The target was a putative bacterial pterin-4-alpha-carbinolamine dehydratase.

Target sequence: MAGHKLSEAELQEALSSLPGWQIKEGKLYKEYKFNSFPTALGWMVTVGVHAETMGHHPEWLNVYNTVRVNLVTHDIDNAISNLDVELAKKMEELAAQNWK

Starting minibinder: GISKEELLELAEEVIDRLRRIAEDPSLGVPVKMKRAIRVLIREAESTRRRLEESPELDEEAYDLIYAYGYAAANISADVLGTEDRDRFLERLNQ

In silico complex, binder last:
């Protein structure tokens, strides 16, 4: 497990380092757009490998080239945790790589 | 566009790359990551087999093979280097 709930101040500090992320309906949220469907899916598969490695997984929806991500930690009463922020940072790092 | 035969060749290259990443002990890949990659290898092999058995180009197999290729390139960047990743991406984009 290992996740802990972030305070409002901690959330605002995390958001300052996560461009395009916001709090939406109690979850850490971002919409990604990629160049194509296989590119979006490739990014999701890559994120999936890292998520499995850290033991923390996203809620997300893929429509064509778009991935809508919601991060929340269920075992701390559906709050946003340090693990959600860690996964969001990994998503940013991977999205910045060359997918074309 | 890519032919069925060309796509089957690409699928083999993607699978071989994933196997190298998961199976080469000198690369220092974490055990849990190797396990996740092995699942991906099995899915890629299943996709290639479906394409192989199809009488014509399978659009879903096409999308999956390229998705696995992009993942294989970027999963390995830290262990094989970004120059190696870029070379593989060039192969995918032929």
């Amino acid at each position: 497990m290992a996740g802990h709930k972030l305070s409002e101040a901690e959330l605002q500090e995390a958001l300052s380092s996560l461009p395009g992320w916001q709090i939406k309906e109690g979850k850490l949220y971002k919409e990604y757009k990629f160049n194509s469907f296989p590119t979006a899916l490739g990014w999701m598969v890559t994120v999936g490998v890292h998520a499995e490695t850290m033991g923390h997984h996203p809620e997300w929806l893929n429509v064509y080239n778009t991935v809508r991500v919601n991060l929340v930690t269920h075992d701390i009463d559906n709050a946003i945790s340090n693990l959600d922020v860690e996964l969001a940072k990994k998503m940013e790092e991977l999205a910045a790589q060359n997918w074309k | 566009g890519i032919s069925k035969e060309e796509l089957l060749e690409l699928a083999e290259e993607v699978i071989d790359r994933l196997r190298r990443i998961a199976e080469d002990p000198s690369l220092g890949v974490p055990v849990k990551m190797k396990r996740a990659i092995r699942v991906l290898i099995r899915e890629a092999e299943s996709t290639r087999r479906r394409l192989e058995e199809s009488p014509e180009l399978d659009e879903e197999a096409y999308d999956l093979i390229y998705a696995y290729g992009y993942a294989a390139a970027n999963i390995s960047a830290d262990v094989l280097g970004t120059e190696d990743r870029d070379r593989f991406l060039e192969r995918l984009n032929q």

Nothing here was measured; all structures and outcomes are computed predictions.

## Mutant 1: K32R+D86E

Binder Lys32 (helix 2) rested on target Thr53, and binder Asp86 (helix 4) grazed target Asn98. Following K32R+D86E, the binder was predicted to bind far less tightly than the starting design, which remained the running best. No reliable complex emerged to show which replacement was responsible.

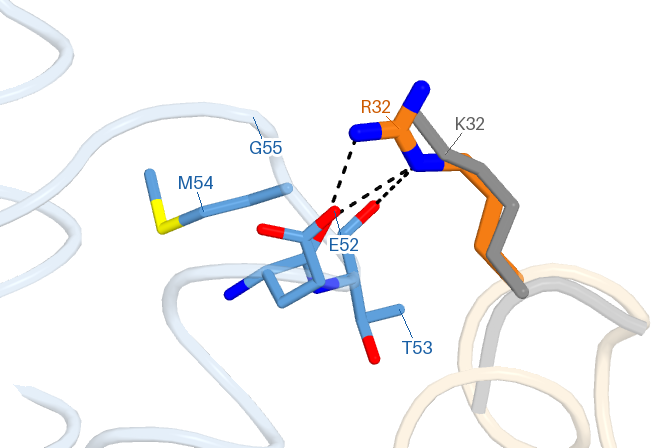
K32R, with the old side chain gray, the new one orange, and target Glu52, Thr53 and Met54 blue. Each close-up shows one of several predicted models, with close polar atoms joined by dashes; some don't hold up in repeat predictions, and the text doesn't count them.

## Mutant 2: L64K+D78E

On binder helix 3, Leu64 brushed target Leu41, while Asp78 had no stable partner. Summary for L64K+D78E: a predicted improvement, and the new running best. Lys64 made no lasting contact, but Glu78 hydrogen-bonded to target His50, and binder Ile75 left target Thr46. Glutamate's extra methylene probably brought the carboxylate within reach of the histidine, though neither replacement was tested alone.

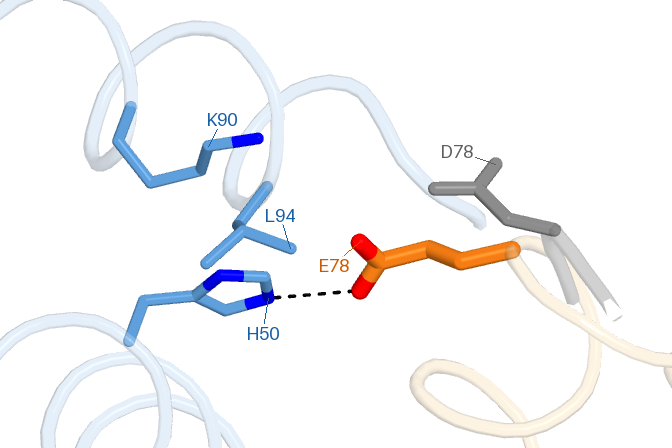
D78E near target His50, Lys90 and Leu94.

## Mutant 3: M33N+Y70K

Binder Met33 (helix 2) lay against target Val49 and Thr53; binder Tyr70 (helix 3) covered target Pro38, Thr39 and Trp99. In this mutant, the modelled interaction was greatly weakened. The binder could not be placed with confidence, perhaps because two largely nonpolar patches now faced polar side chains.

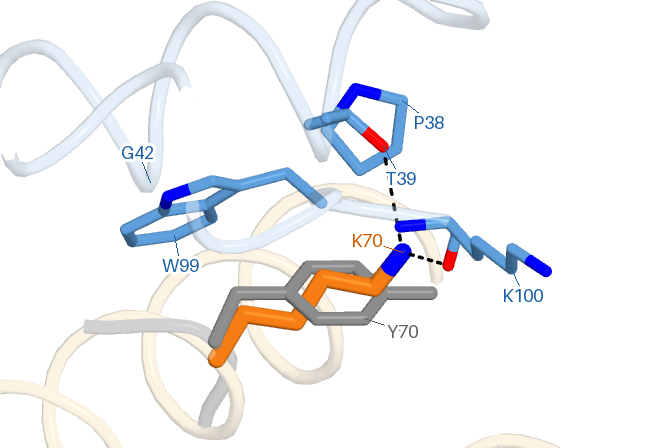
Y70K beside target Pro38, Thr39 and Trp99.

## Mutant 4: A67V+Y70L

Binder Ala67 sat against target Pro38 and Leu41, one helical turn from where Tyr70 met target Pro38, Thr39 and Trp99. Introducing A67V+Y70L was predicted to lower binding sharply. No dependable pose resulted. Branched valine may have crowded a space suited to alanine, although the ring was removed at the same time.

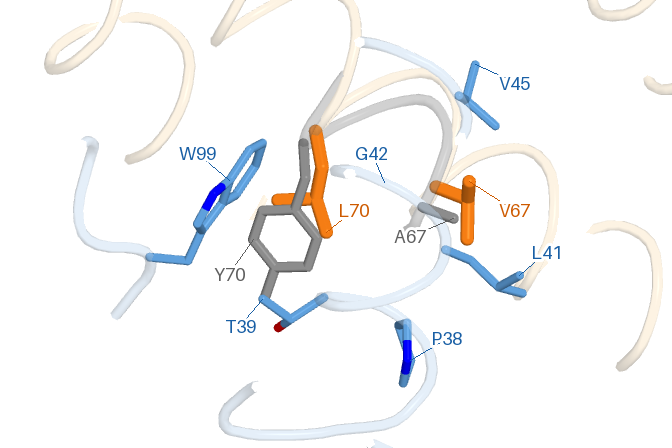
A67V+Y70L with target Pro38, Leu41 and Trp99.

## Mutant 5: P30S+K32R+N74L

Binder Pro30, in a loop, had no regular contact, and Lys32 touched target Thr53. Binder Asn74 (helix 3) lay against target Gln97 and Trp99 and hydrogen-bonded to the Asn98 backbone. This mutant's computed affinity appeared far lower than that of the running best.

Ser30 grazed target Thr53, Arg32 bonded to the backbone of target Glu52 and Thr53, and Leu74 met target Thr46, Leu94, Gln97 and Trp99. Binder Glu78 gained a salt bridge to target Lys90, while binder Leu89 left target Asn98. Leucine's side chain cannot hydrogen-bond, so losing hold of Asn98 may have outweighed the gains.

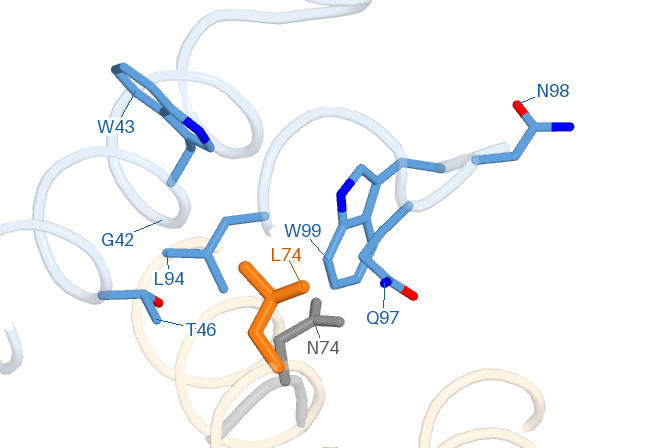
N74L among target Thr46, Leu94, Gln97, Asn98 and Trp99.

## Mutant 6: Y70K+N93D

Binder Tyr70 spanned target Pro38, Thr39 and Trp99, and binder Asn93 (helix 4) hydrogen-bonded to the target Lys100 backbone. Following Y70K+N93D, much looser binding was expected.

Lys70 only skimmed target Thr39, Gly42 and Trp99, and Asp93 disengaged. Binder Asn74, Arg85 and Leu89 lost links to target Gln97 and Asn98. Binder Ala71 reached target Thr46, and Glu78 paired with target Lys90 but neared the like-charged target Glu93. A loosened grip on the target's C-terminal tail was a plausible cause.

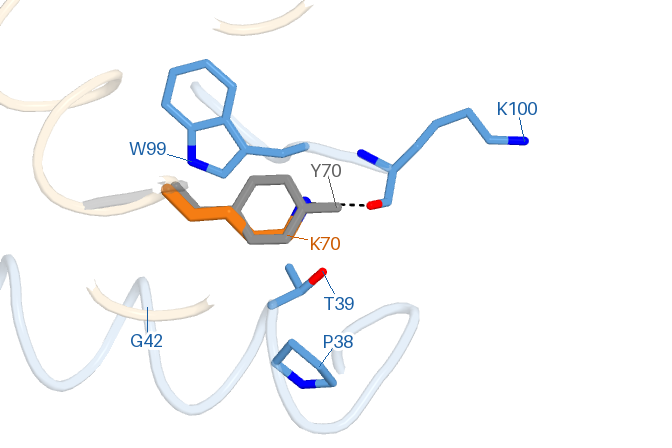
Y70K with target Thr39, Gly42, Trp99 and Lys100.

## Mutant 7: K32R+N74L+T82P

Binder Lys32 touched target Thr53, Asn74 held the target's tail from Gln97 to Trp99, and Thr82 (helix 4) had no stable partner. Summary for K32R+N74L+T82P: a large predicted setback.

Arg32, Leu74 and Glu78 behaved as in mutant 5, Pro82 stayed unengaged, and binder Tyr66 reached target Pro38. Binder Leu89 and Asn93 released target Asn98 and Lys100. Suspicion again fell on N74L, though proline could also have disturbed helix 4.

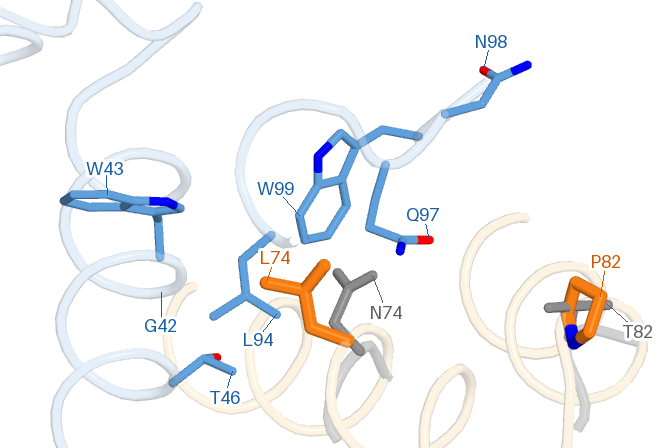
N74L+T82P, with target Thr46, Gln97, Asn98 and Trp99.

## Mutant 8: K32R+Y62R+S76G

Binder Lys32 leaned on target Thr53; Tyr62 and Ser76 (helix 3) made no persistent contact. In this mutant, the predicted interaction was strengthened, and it became the running best.

Arg32 kept that packing and hydrogen-bonded to the backbone of target Glu52 and Thr53, while binder Ile75 settled on target Val49. Arg62 and Gly76 found no partner. A guanidinium suits the free carbonyls at the end of a target helix and may have helped, but K32R had also appeared in three setbacks and was never isolated.

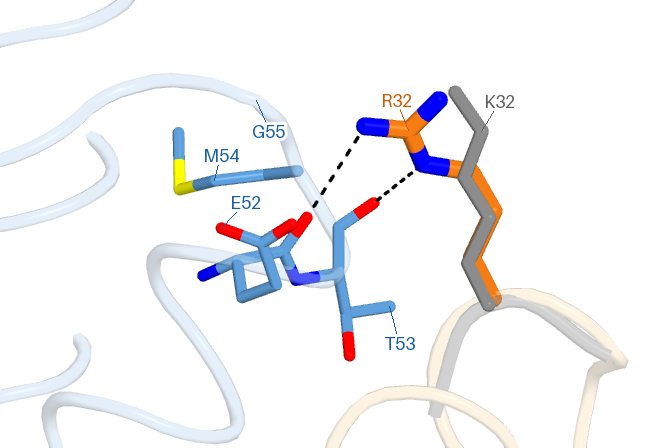
K32R beside target Glu52 and Thr53.

## Mutant 9: I37E+D63S

Binder Ile37 (helix 2) brushed target Val49, and Asp63 (helix 3) lay against target Phe37 and Pro38. Introducing I37E+D63S greatly lowered predicted binding, leaving no trustworthy pose. A charge near the valine, or reduced packing at position 63, could have been responsible.

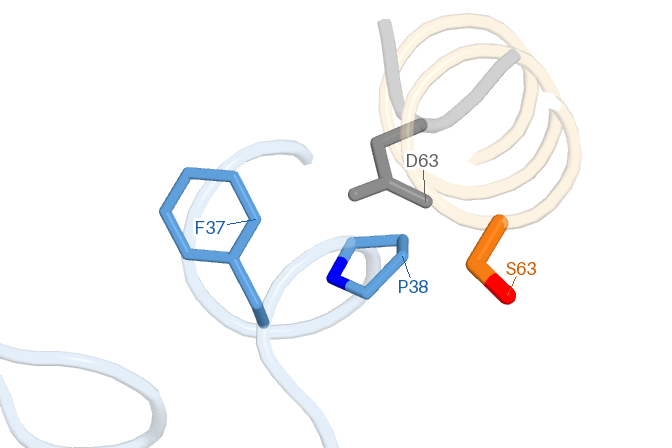
D63S near target Phe37 and Pro38, with the mutant laid onto the earlier design's pose.

## Mutant 10: D63A+K64R+E78K

Along binder helix 3, Asp63 touched target Phe37 and Pro38, Lys64 grazed target Leu41, and Glu78 bonded to target His50. The modelled affinity seemed far below that of the running best. No convincing complex formed. The shortening at 63 and the charge reversal at 78 were both plausible causes.

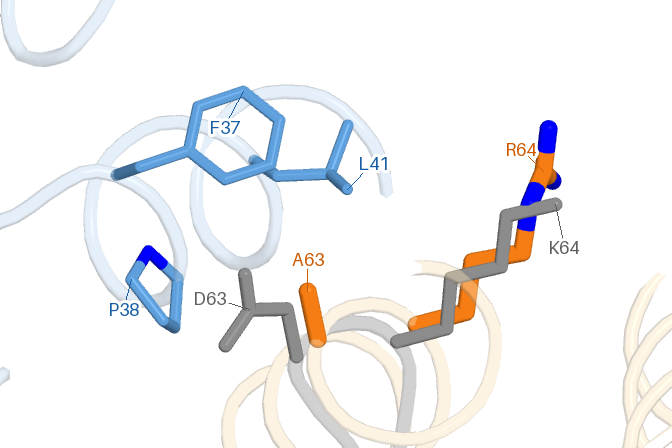
D63A+K64R with target Phe37, Pro38 and Leu41.

## Mutant 11: M33L+G81P

Binder Met33 rested on target Val49 and Thr53, while loop residue Gly81 had no steady partner. Following M33L+G81P, the binder was expected to bind far less tightly. Leu33 only skimmed target Val49, His50 and Thr53, Pro81 remained unengaged, and Arg32 lost its bond to target Glu52. Leucine may have lacked methionine's reach, or proline may have strained the loop.

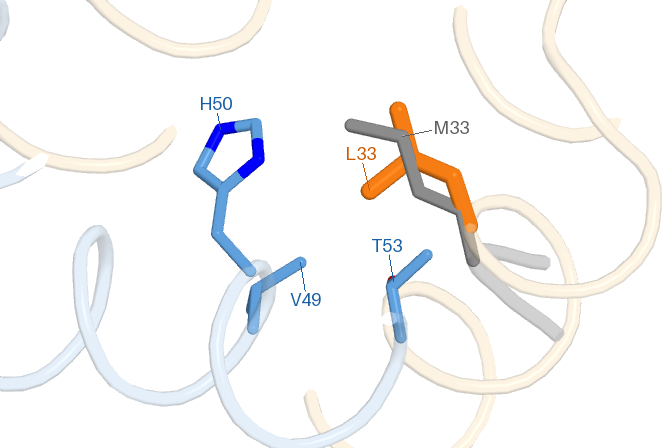
M33L facing target Val49, His50 and Thr53.

## Mutant 12: A71G+N74R

Binder Ala71 (helix 3) touched target Val45, and Asn74 engaged target Gln97, Asn98 and Trp99. Summary for A71G+N74R: a major computed setback. The binder's placement became uncertain. Glycine may have cost packing and helix stability, and arginine may have been too bulky for the asparagine's site.

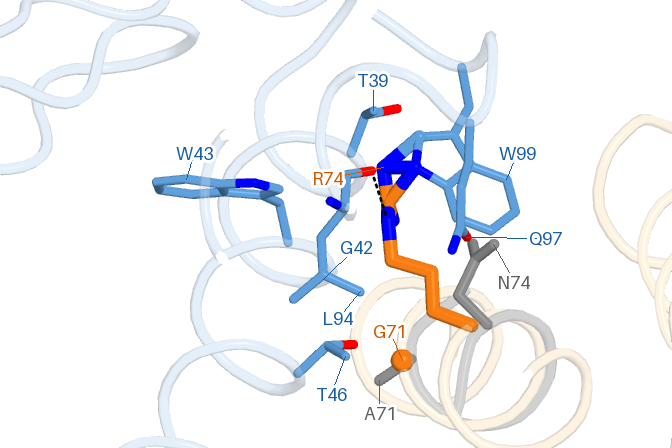
A71G+N74R near target Gly42, Thr46, Gln97 and Trp99.

## Mutant 13: V39G+S54A

Neither binder Val39 (helix 2) nor Ser54 (a loop) contacted the target consistently. In the V39G+S54A mutant, the computed interaction was strengthened, making it the running best. The new residues found no partners either, so the contacts did not explain the gain.

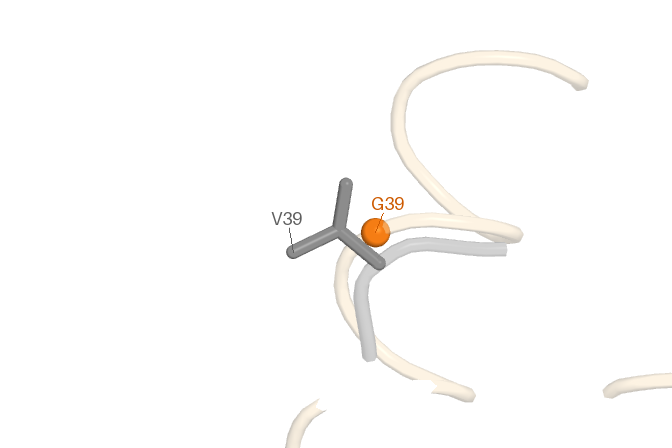
V39G, with no target residue close enough to draw.

## Mutant 14: Y70K+N74D

Binder Tyr70 covered target Pro38, Thr39 and Trp99; Asn74 also touched that tryptophan and bonded to the target Asn98 backbone. Introducing Y70K+N74D was predicted to reduce binding severely.

Lys70 lay against target Thr39, Gly42 and Asn98, and Asp74 merely grazed target Thr46 and Asn98. Binder Ala71 gained target Thr46, but Arg85 and Leu89 let go of the target's tail. Uncovering Trp99 and removing the amide's hydrogen-bond donor probably both mattered.

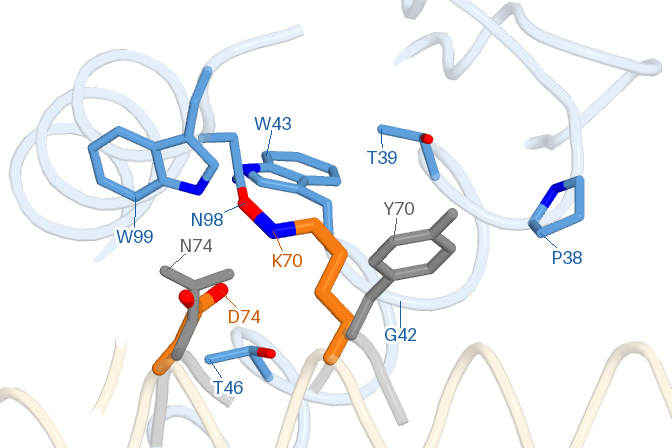
Y70K+N74D with target Thr39, Gly42, Asn98 and Trp99.

## Mutant 15: E78R+R85G

Binder Glu78 hydrogen-bonded to target His50, and Arg85 (helix 4) to target Gln97. Compared with the running best, this mutant's predicted affinity looked much lower.

Arg78 formed a salt bridge with target Glu93 but approached the positive target Lys90, and Gly85 lost contact. Binder Ala71 gained target Thr46, while Asn74 lost its bond to target Asn98. The new ion pair apparently could not offset the repulsion and the missing hydrogen bonds.

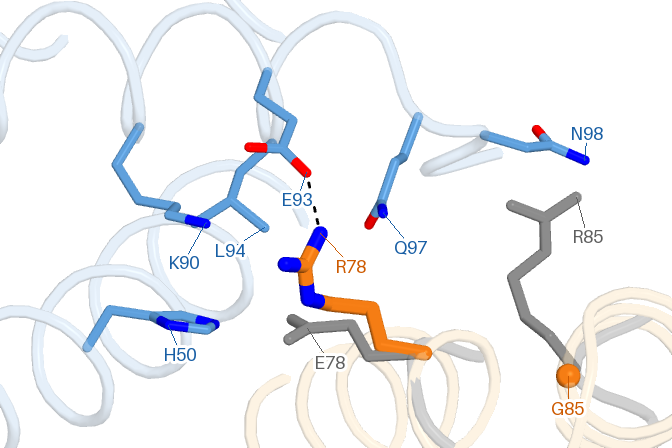
E78R+R85G near target His50, Lys90, Glu93 and Gln97.

## Mutant 16: R32K+Y70L

Binder Arg32 bonded to the backbone of target Glu52 and Thr53, and Tyr70 spanned target Pro38, Thr39 and Trp99. Following R32K+Y70L, the binder was predicted to bind about as tightly as the running best, which was retained.

Lys32 kept only its packing on target Thr53, Leu70 kept only target Trp99, and binder Ala71 gained target Thr46. This suggested that neither arginine's bonds nor the aromatic ring was essential, and pointed toward A67V as the trouble in mutant 4.

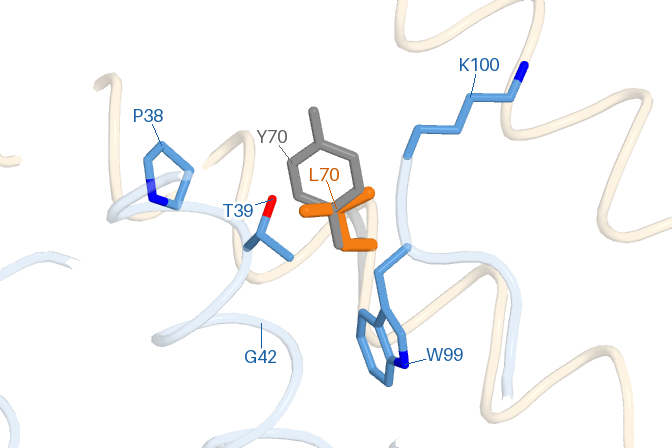
Y70L beside target Pro38, Thr39 and Trp99.

## Mutant 17: I37V+Y70Q

Binder Ile37 lightly touched target Val49, and Tyr70 lay across target Pro38, Thr39 and Trp99. Summary for I37V+Y70Q: a large predicted setback.

Val37 still grazed target Val49, Gln70 kept only target Trp99, and binder Ala71 gained target Thr46. Unlike in mutant 16, binder Asn74 and Leu89 lost their links to target Asn98. Polar glutamine may have supported the target's tail less well than leucine.

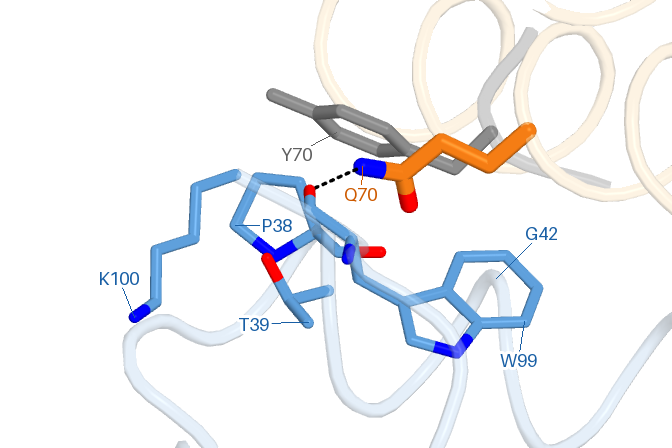
Y70Q near target Pro38, Thr39 and Trp99.

## Mutant 18: R32I+K64Q

Binder Arg32 held the backbone of target Glu52 and Thr53, and Lys64 brushed target Leu41. In this mutant, the modelled interaction was much weakened. Ile32 touched target Glu52 without hydrogen bonding, Gln64 met target Pro38, and binder Tyr68 left target Val45. Since lysine had been tolerated at 32, isoleucine's branching or lack of charge, or a shift of helix 3, seemed likelier causes than the lost bonds alone.

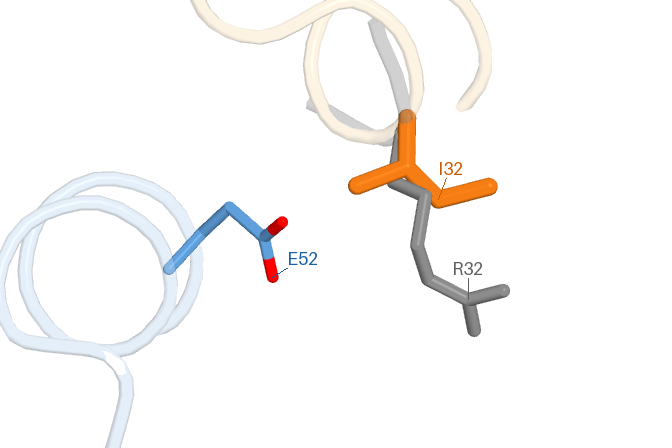
R32I beside target Glu52, with the old binder laid onto the new pose.

## Mutant 19: R32Y+A36N

Binder Arg32 engaged target Glu52 and Thr53, and Ala36, one turn along helix 2, sat against target Val49 and Glu52. Introducing R32Y+A36N was expected to lower binding greatly. No reliable pose was found; the ring and the larger, polar residue at 36 may have prevented close approach.

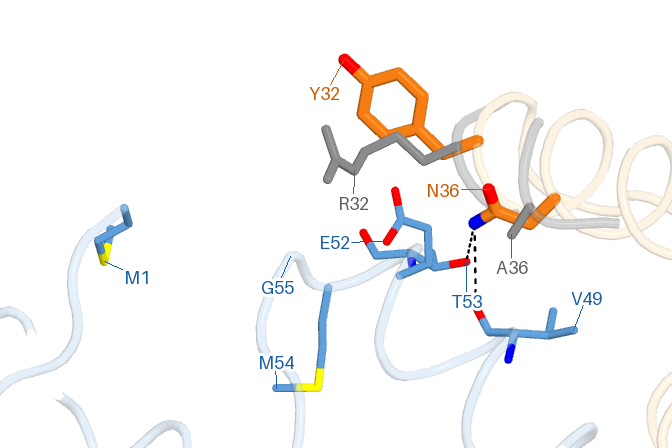
R32Y+A36N with target Val49, Glu52 and Thr53.

## The resulting design

Mutant 13 was the overall best, predicted to be far better than the start and to have a confident interface. It carried K32R+V39G+S54A+Y62R+L64K+S76G+D78E.

Final sequence: GISKEELLELAEEVIDRLRRIAEDPSLGVPVRMKRAIRGLIREAESTRRRLEEAPELDEEARDKIYAYGYAAANIGAEVLGTEDRDRFLERLNQ

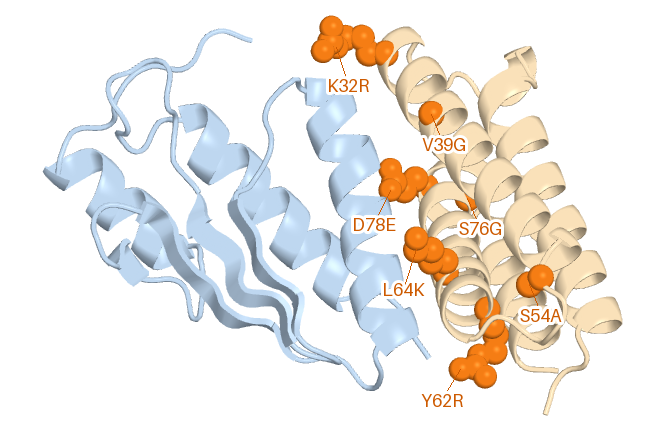
The final complex, with the target pale blue, the binder pale orange, and side chains that differ from the start as orange spheres.

## What the predictions favored

Replacements always came in groups, so these preferences are inferences. The predictions favored nonpolar packing along the target helix bearing Leu41, Val45, Val49 and Thr53: small alanines at binder positions 36, 67 and 71, surrounded by Met33, Leu40, Tyr68 and Ile75. Binder Asp63 extended the interface to target Phe37 and Pro38.

At the target's tail, they favored tyrosine, or possibly leucine, at binder position 70 against Trp99. Binder Asn74 bonded to the target Asn98 backbone, supported by binder Arg85 and Leu89. Elsewhere, they favored binder Glu78 reaching target His50, and a long basic residue, arginine or lysine, at binder position 32 beside target Thr53.

They disfavored mutants with lysine or glutamine at binder position 70, a positive charge at 78, larger residues at 36 or 67, or replacements of Met33, Asp63 or Asn74. No mutant that lost a link to target Asn98 held its predicted binding, whatever contacts it gained.